# Single swaps in a minibinder against a bacterial nucleotidyltransferase domain-containing protein

The target is a bacterial nucleotidyltransferase domain-containing protein.

Target sequence: MQIKREINEILIRAIGDEYLLFVFGSFAKGDNDRESDIDLALYRDKKITSGEIAAIKEVLNKSVHTLREIDLVNLTDSVSKELLENILKEGIVWHGMKNSSELMKDLKKRLTNTERL

Starting binder: MSKEFRQLSPEDQKIAMSMRKELRKKRPNDSEEDIQSDMRIVVTALLLNGKFKELLSRILKALSNN

In silico complex, binder last:
Amino acid sequence: MQIKREINEILIRAIGDEYLLFVFGSFAKGDNDRESDIDLALYRDKKITSGEIAAIKEVLNKSVHTLREIDLVNLTDSVSKELLENILKEGIVWHGMKNSSELMKDLKKRLTNTERL
Amino acid sequence: MSKEFRQLSPEDQKIAMSMRKELRKKRPNDSEEDIQSDMRIVVTALLLNGKFKELLSRILKALSNN
């Protein structure tokens, strides 16, 4: 898929290749009409600041060849339990080359810990 | 310098260095590693979008607001 390739090429240049990327929401479910946003969730070992995520989102929206708006969720920061559960349940992994199993375990553990409370 | 920085035109290298100076000024306590990570985003934007002032301004604002 050309959009997936373009997004990953930009992310690799911006932050290196040690990240986990999900696509989720209606785009991931195959509701690929021209008006659906591309909902991405990004995770890596090192924190991504809110400024960094906003800047990356601007580059993606300016540079990726799509009419859709690209939204980007920062999984290195706290997100609602419901959102994290949806991403892990229904999200499709678009990138996760190195340490991806370790990163996935970290995310799954966050769900388990919040369920104890 | 990164390989990506060296691919920029001399004019865009000058823009990148100006943005680095502004980041350092606005975030004086950030580590060199954090500033360098932010500069990878700036250089990526310049490689893909050239000197598009509105995009660069939005990137600088976002990166300055930690």

All structures and outcomes here are computed predictions, and none has been confirmed by experiment.

## 1. R20Y

The takeaway for R20Y is that predicted binding deteriorates sharply. Binder Arg20, in helix 2, makes no lasting contact with the target, yet the tyrosine variant cannot be placed reliably. The contacts do not explain this. The starting binder remains the baseline, which changes only when a swap improves on it.

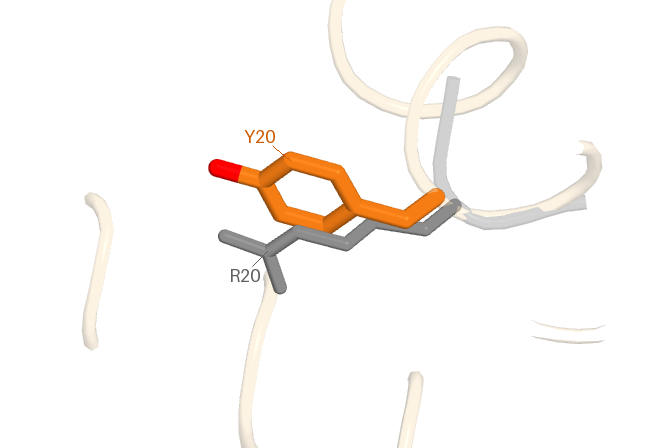
R20Y is shown with the old side chain in gray and the new one in orange; target residues are blue in the close-ups, but none is near enough to appear here. The close-ups each come from a single predicted structure, whose polar contacts are dashed; only those that persist from model to model count as bonds in the text.

## 2. K53E

Predicted affinity for the target after K53E is greatly reduced. The swap reverses a charge in binder helix 4, where Lys53 has no consistent partner on the target. The modelled complex becomes uncertain, with no direct contact to account for it.

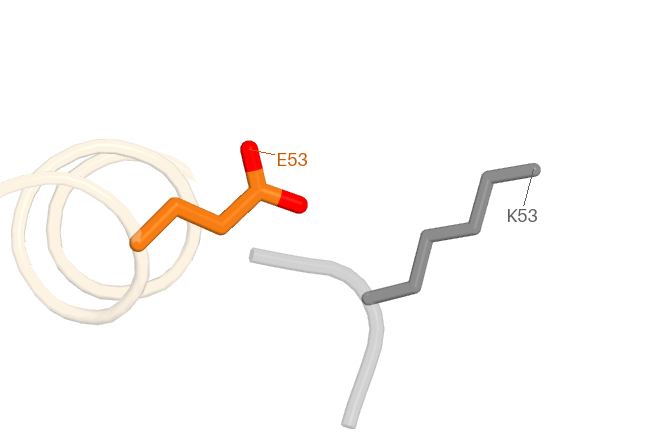
K53E is overlaid on the baseline pose, with no target residue close enough to draw.

## 3. L48F

If L48F is applied to the binder, binding is expected to go down steeply. Leu48, in binder helix 3, rests against target Ile10 and Ser63. Phenylalanine is also hydrophobic, but it yields no dependable binding arrangement, which suggests that a broad, rigid ring fits this site poorly.

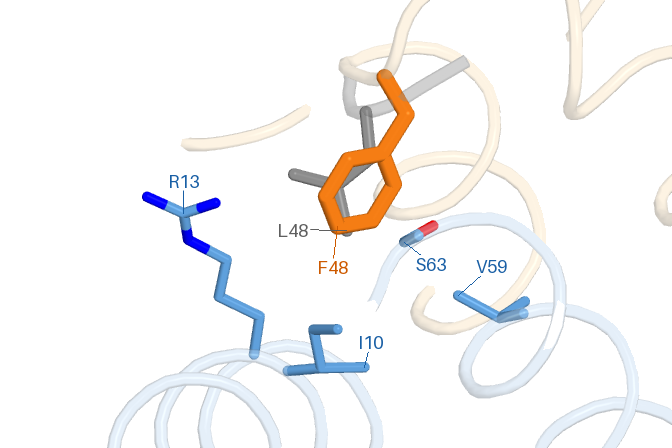
L48F is overlaid on the baseline pose beside target Ile10, Arg13, Val59 and Ser63.

## 4. S37N

The binder bearing S37N underperforms the baseline in the prediction. Ser37, in binder helix 3, only grazes target Ala14, Lys46 and Glu52. Asparagine keeps the position polar but leaves the binder's placement in doubt, possibly because its larger amide crowds the edge of the interface.

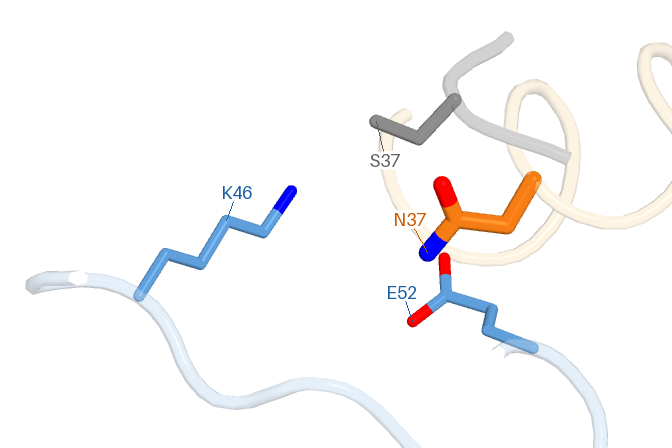
S37N is overlaid on the baseline pose near target Lys46 and Glu52.

## 5. E33W

For E33W, modelled binding deteriorates markedly. Binder Glu33 has no persistent target contact, although it adjoins Asp34 in helix 3, which forms a salt bridge with target Lys46. The tryptophan variant gives no trustworthy complex. Trading an acid for a bulky ring may disturb this charged region, but the contacts do not establish a cause.

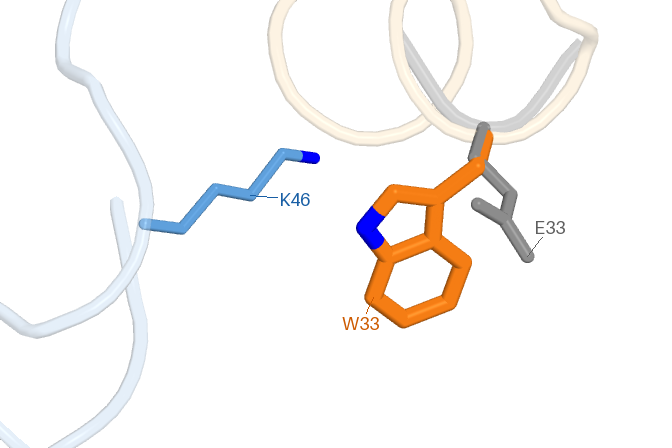
E33W is overlaid on the baseline pose near target Lys46.

## 6. I41Y

Computed affinity after I41Y is much reduced. Ile41 extends from binder helix 3 to meet Glu52, Ala55 and Ile56 on a target helix. With tyrosine, the binder has no well-defined position. The compact, greasy isoleucine probably fills a space that cannot take a longer ring with a polar tip.

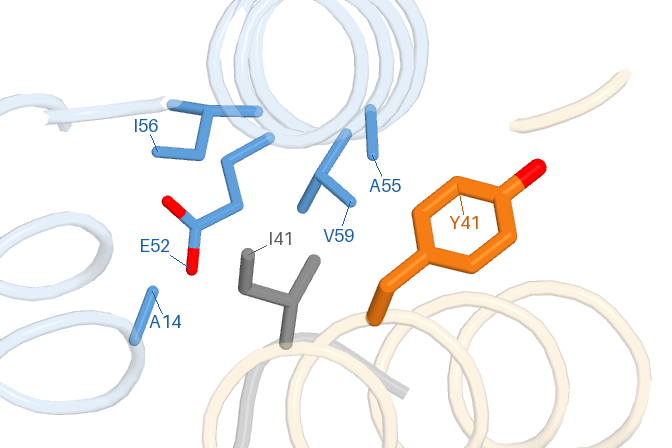
I41Y is overlaid on the baseline pose among target Ala14, Glu52, Ala55, Ile56 and Val59.

## 7. L63E

With L63E applied, binding is predicted to drop substantially. Leu63, in binder helix 4, lies against target Glu52 and Ala55, and the glutamate variant does not dock convincingly. Losing the leucine's nonpolar fit is the likely cause, and placing an acid beside target Glu52 may add repulsion.

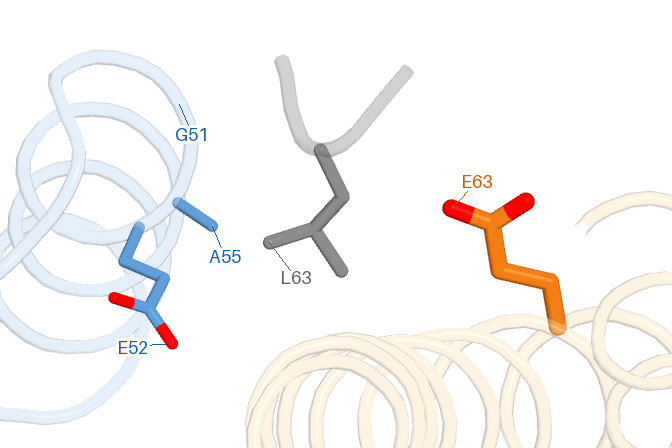
L63E is overlaid on the baseline pose beside target Gly51, Glu52 and Ala55.

## 8. N49W

The binder bearing N49W is predicted to fall far short of the baseline. Asn49, in the binder loop after helix 3, touches target Lys62 and hydrogen-bonds to target Ser63. No reliable complex emerges with tryptophan, which is much larger and presumably cannot reproduce the small amide's hydrogen bond.

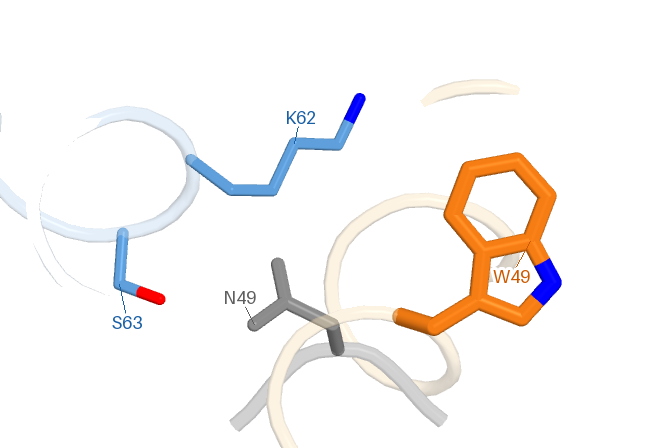
N49W is overlaid on the baseline pose next to target Lys62 and Ser63.

## 9. L63A

The result for L63A is a severe deterioration in predicted binding. Alanine removes most of the binder side chain that meets target Glu52 and Ala55, and the docking again becomes uncertain. Since alanine is uncharged, repulsion cannot be the whole story at this position, and the leucine's own packing appears to matter.

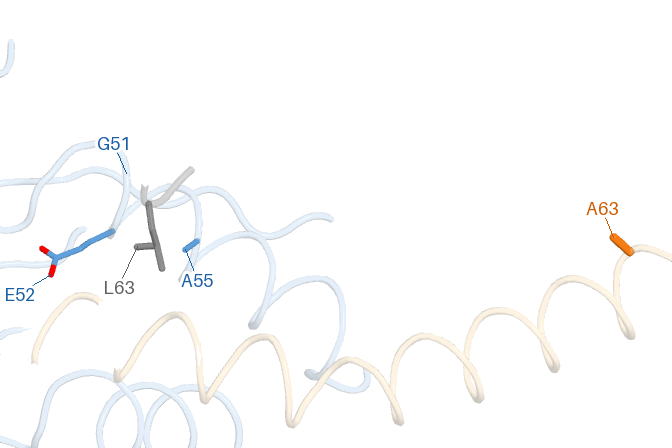
L63A is overlaid on the baseline pose beside target Gly51, Glu52 and Ala55.

## 10. A45N

Expected affinity after A45N is strongly reduced. Ala45, in binder helix 3, makes only glancing contact with target Val59, and the asparagine variant cannot be positioned with confidence. A larger, polar group facing a valine may lack both room and a hydrogen-bonding partner.

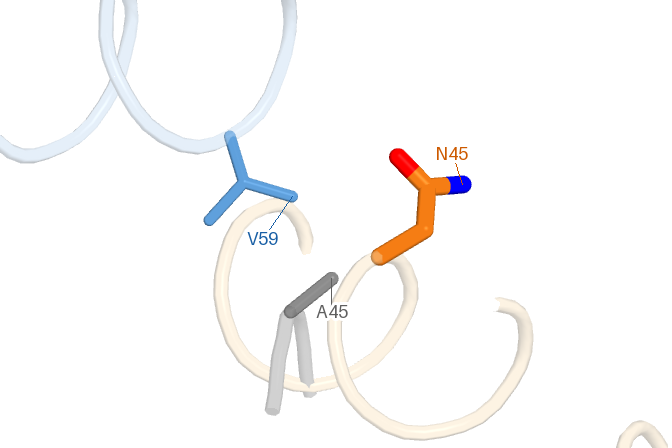
A45N is overlaid on the baseline pose near target Val59.

## 11. I59V

If I59V is applied, modelled binding goes down sharply. Ile59, in binder helix 4, sits against target Ala55 and Val59. Valine is only one carbon smaller, yet the complex is no longer well defined. This hydrophobic patch seems to depend on the precise shape of isoleucine.

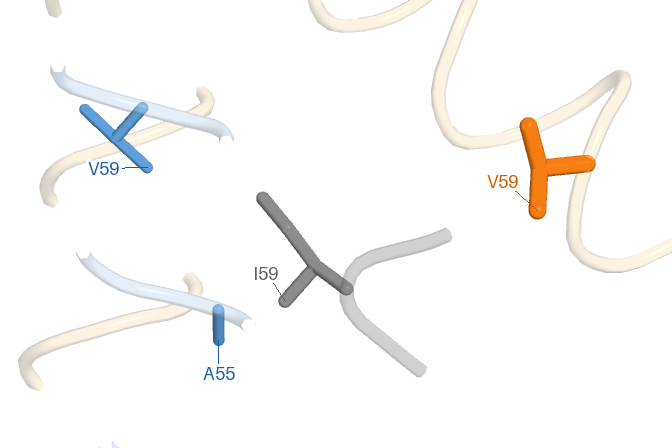
I59V is overlaid on the baseline pose beside target Ala55 and Val59.

## 12. L63I

The binder bearing L63I does far worse than the baseline in the prediction. Isoleucine matches leucine in size and hydrophobicity but branches closer to the backbone, and it too gives no credible docking. Together with the glutamate and alanine results, this suggests that the surface at target Glu52 and Ala55 favors leucine's particular shape.

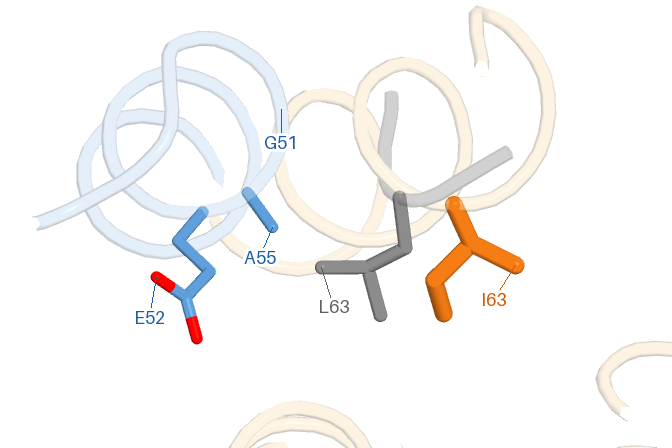
L63I is overlaid on the baseline pose beside target Gly51, Glu52 and Ala55.

## 13. A62M

For A62M, predicted binding deteriorates heavily. Ala62, in binder helix 4, nestles against target Gly51, Ala54 and Ala55. Such small residues let helices approach closely, so a long methionine may hold them apart. The variant's position on the target is unresolved.

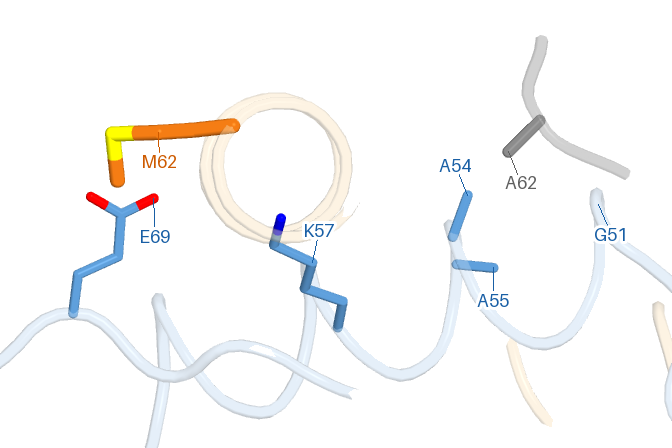
A62M is overlaid on the baseline pose near target Gly51, Ala54, Ala55, Lys57 and Glu69.

## 14. A62R

Modelled affinity after A62R is greatly reduced. Arginine replaces the binder alanine facing target Gly51, Ala54 and Ala55, and again no dependable complex forms. A charged side chain and a nonpolar one fare alike here, which points to their size as the shared problem.

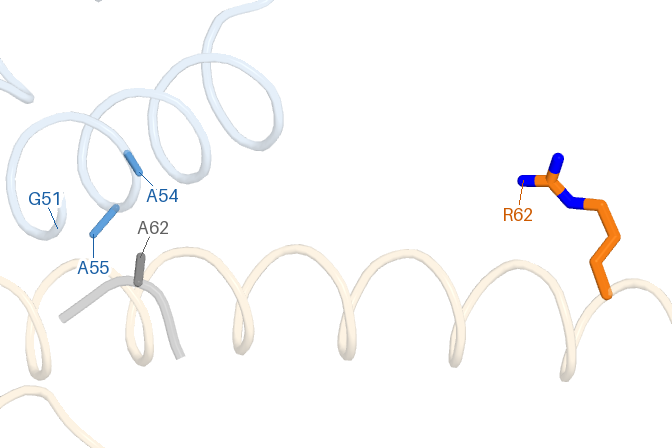
A62R is overlaid on the baseline pose beside target Gly51, Ala54 and Ala55.

## 15. S64V

If S64V is applied, binding is expected to go up substantially. Neither serine nor valine at this position in binder helix 4 keeps contact with the target. Elsewhere, binder Asp38 now presses against target Glu52, although a meeting of two acids hardly explains the gain. The effect is probably indirect, perhaps through how helix 4 settles within the binder. The S64V design becomes the baseline.

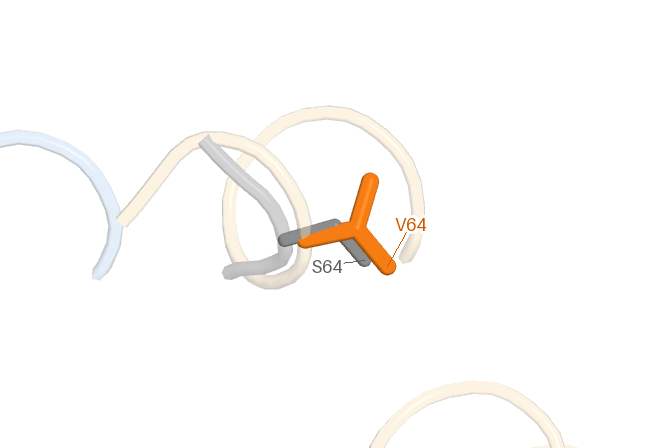
S64V is shown in close-up, with no target residue near enough to draw.

## 16. R40Q

The binder bearing R40Q is predicted to underperform the new baseline by a wide margin. Arg40, in binder helix 3, hydrogen-bonds to the backbone of target Ile12 and Arg13, near the end of a helix. The glutamine variant cannot be placed reliably. Backbone carbonyls at a helix end suit a long, positively charged donor, and the shorter, neutral glutamine is probably a poor substitute.

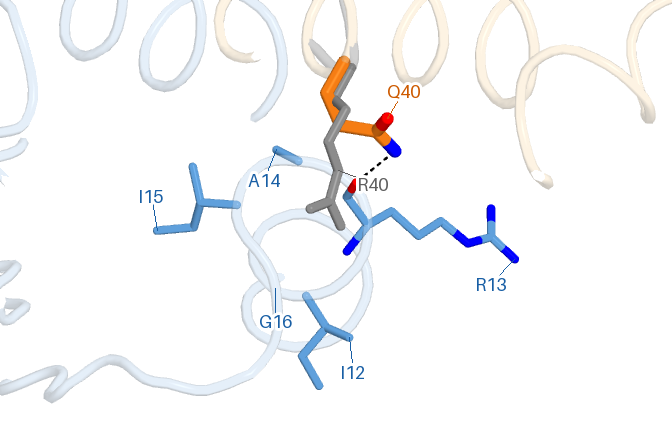
R40Q is shown beside target Ile12, Arg13, Ala14, Ile15 and Gly16.

## 17. I59M

The takeaway for I59M is a large deterioration in computed binding. In the current baseline, binder Ile59 touches target Ala55. Methionine keeps that contact and also reaches target Val59, while binder Ala62 loses touch with target Ala55. Extra reach does not help, and as with valine, the likely problem is a departure from isoleucine's shape. Ile59 stays.

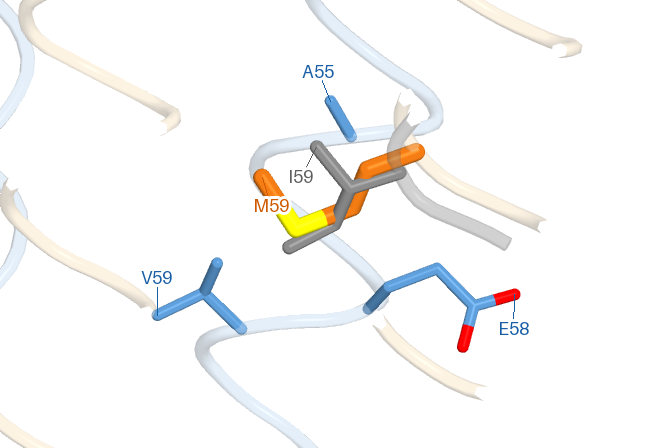
I59M is shown beside target Ala55, Glu58 and Val59.

## 18. F52D

Predicted affinity after F52D is improved. Phe52, in the binder loop between helices 3 and 4, leans on target Lys62. Aspartate preserves the contact and adds a salt bridge to that lysine, which plausibly accounts for the gain. The baseline now carries F52D+S64V.

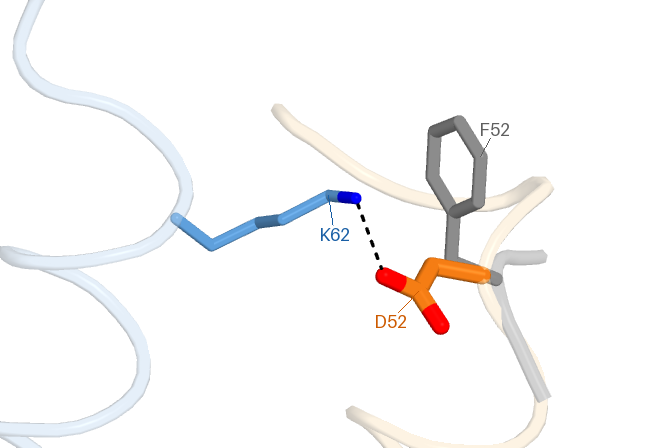
F52D is shown next to target Lys62.

## 19. D52Q

If D52Q is applied, predicted binding goes down steeply. Glutamine still touches target Lys62 but cannot form the salt bridge, and binder Asn66 also loses its hydrogen bond to target Thr49. Aspartate outperforms both phenylalanine and glutamine, which suggests that negative charge is what helps here, although the distant loss may also contribute. Asp52 is retained.

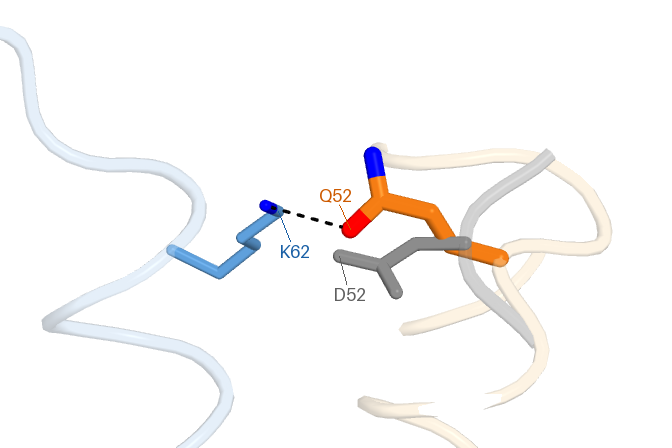
D52Q is shown next to target Lys62.

## The best design

The best design carries F52D+S64V. It is predicted to bind far better than the starting binder, and its interface is modelled with confidence.

Final binder: MSKEFRQLSPEDQKIAMSMRKELRKKRPNDSEEDIQSDMRIVVTALLLNGKDKELLSRILKALVNN

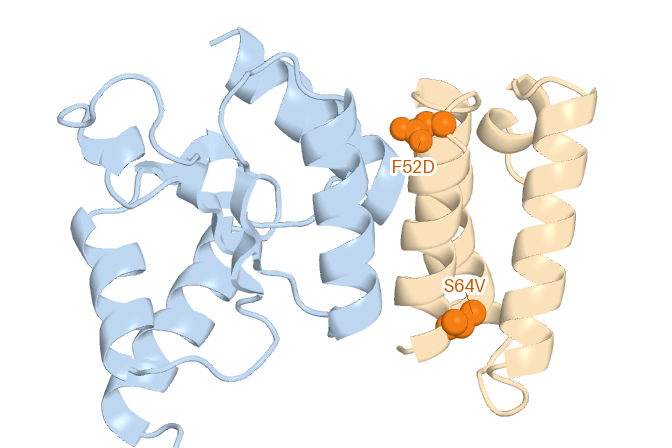
The whole final complex is shown with the target in pale blue, the binder in pale orange and the side chains changed by F52D+S64V as orange spheres.

## What the target wants from a binder

The predictions favor closely fitted aliphatic side chains from binder helices 3 and 4. Binder Ile41, Ile59 and Leu63 converge on target Ala55 and its surroundings, while binder Leu48 covers target Ile10. Small residues are preferred at binder position 62, opposite target Gly51, and at positions 37 and 45.

Around this core, the predictions favor specific polar partners: binder Arg40 for the backbone of target Ile12, binder Asn49 for target Ser63, and binder Asp52 for target Lys62. The final model also has salt bridges from binder Asp34 to target Lys46 and from binder Arg58 to target Glu58, though neither binder residue is tested by a swap.

The predictions disfavor aromatic rings at binder positions 41, 48 and 49, long side chains at 62, and loss of charge at 40 or 52. Even conservative replacements at 59 and 63 are costly. Positions without lasting target contact also call for care: the predictions favor valine at 64 and disfavor the swaps tried at 20, 33 and 53, for reasons the contacts do not reveal.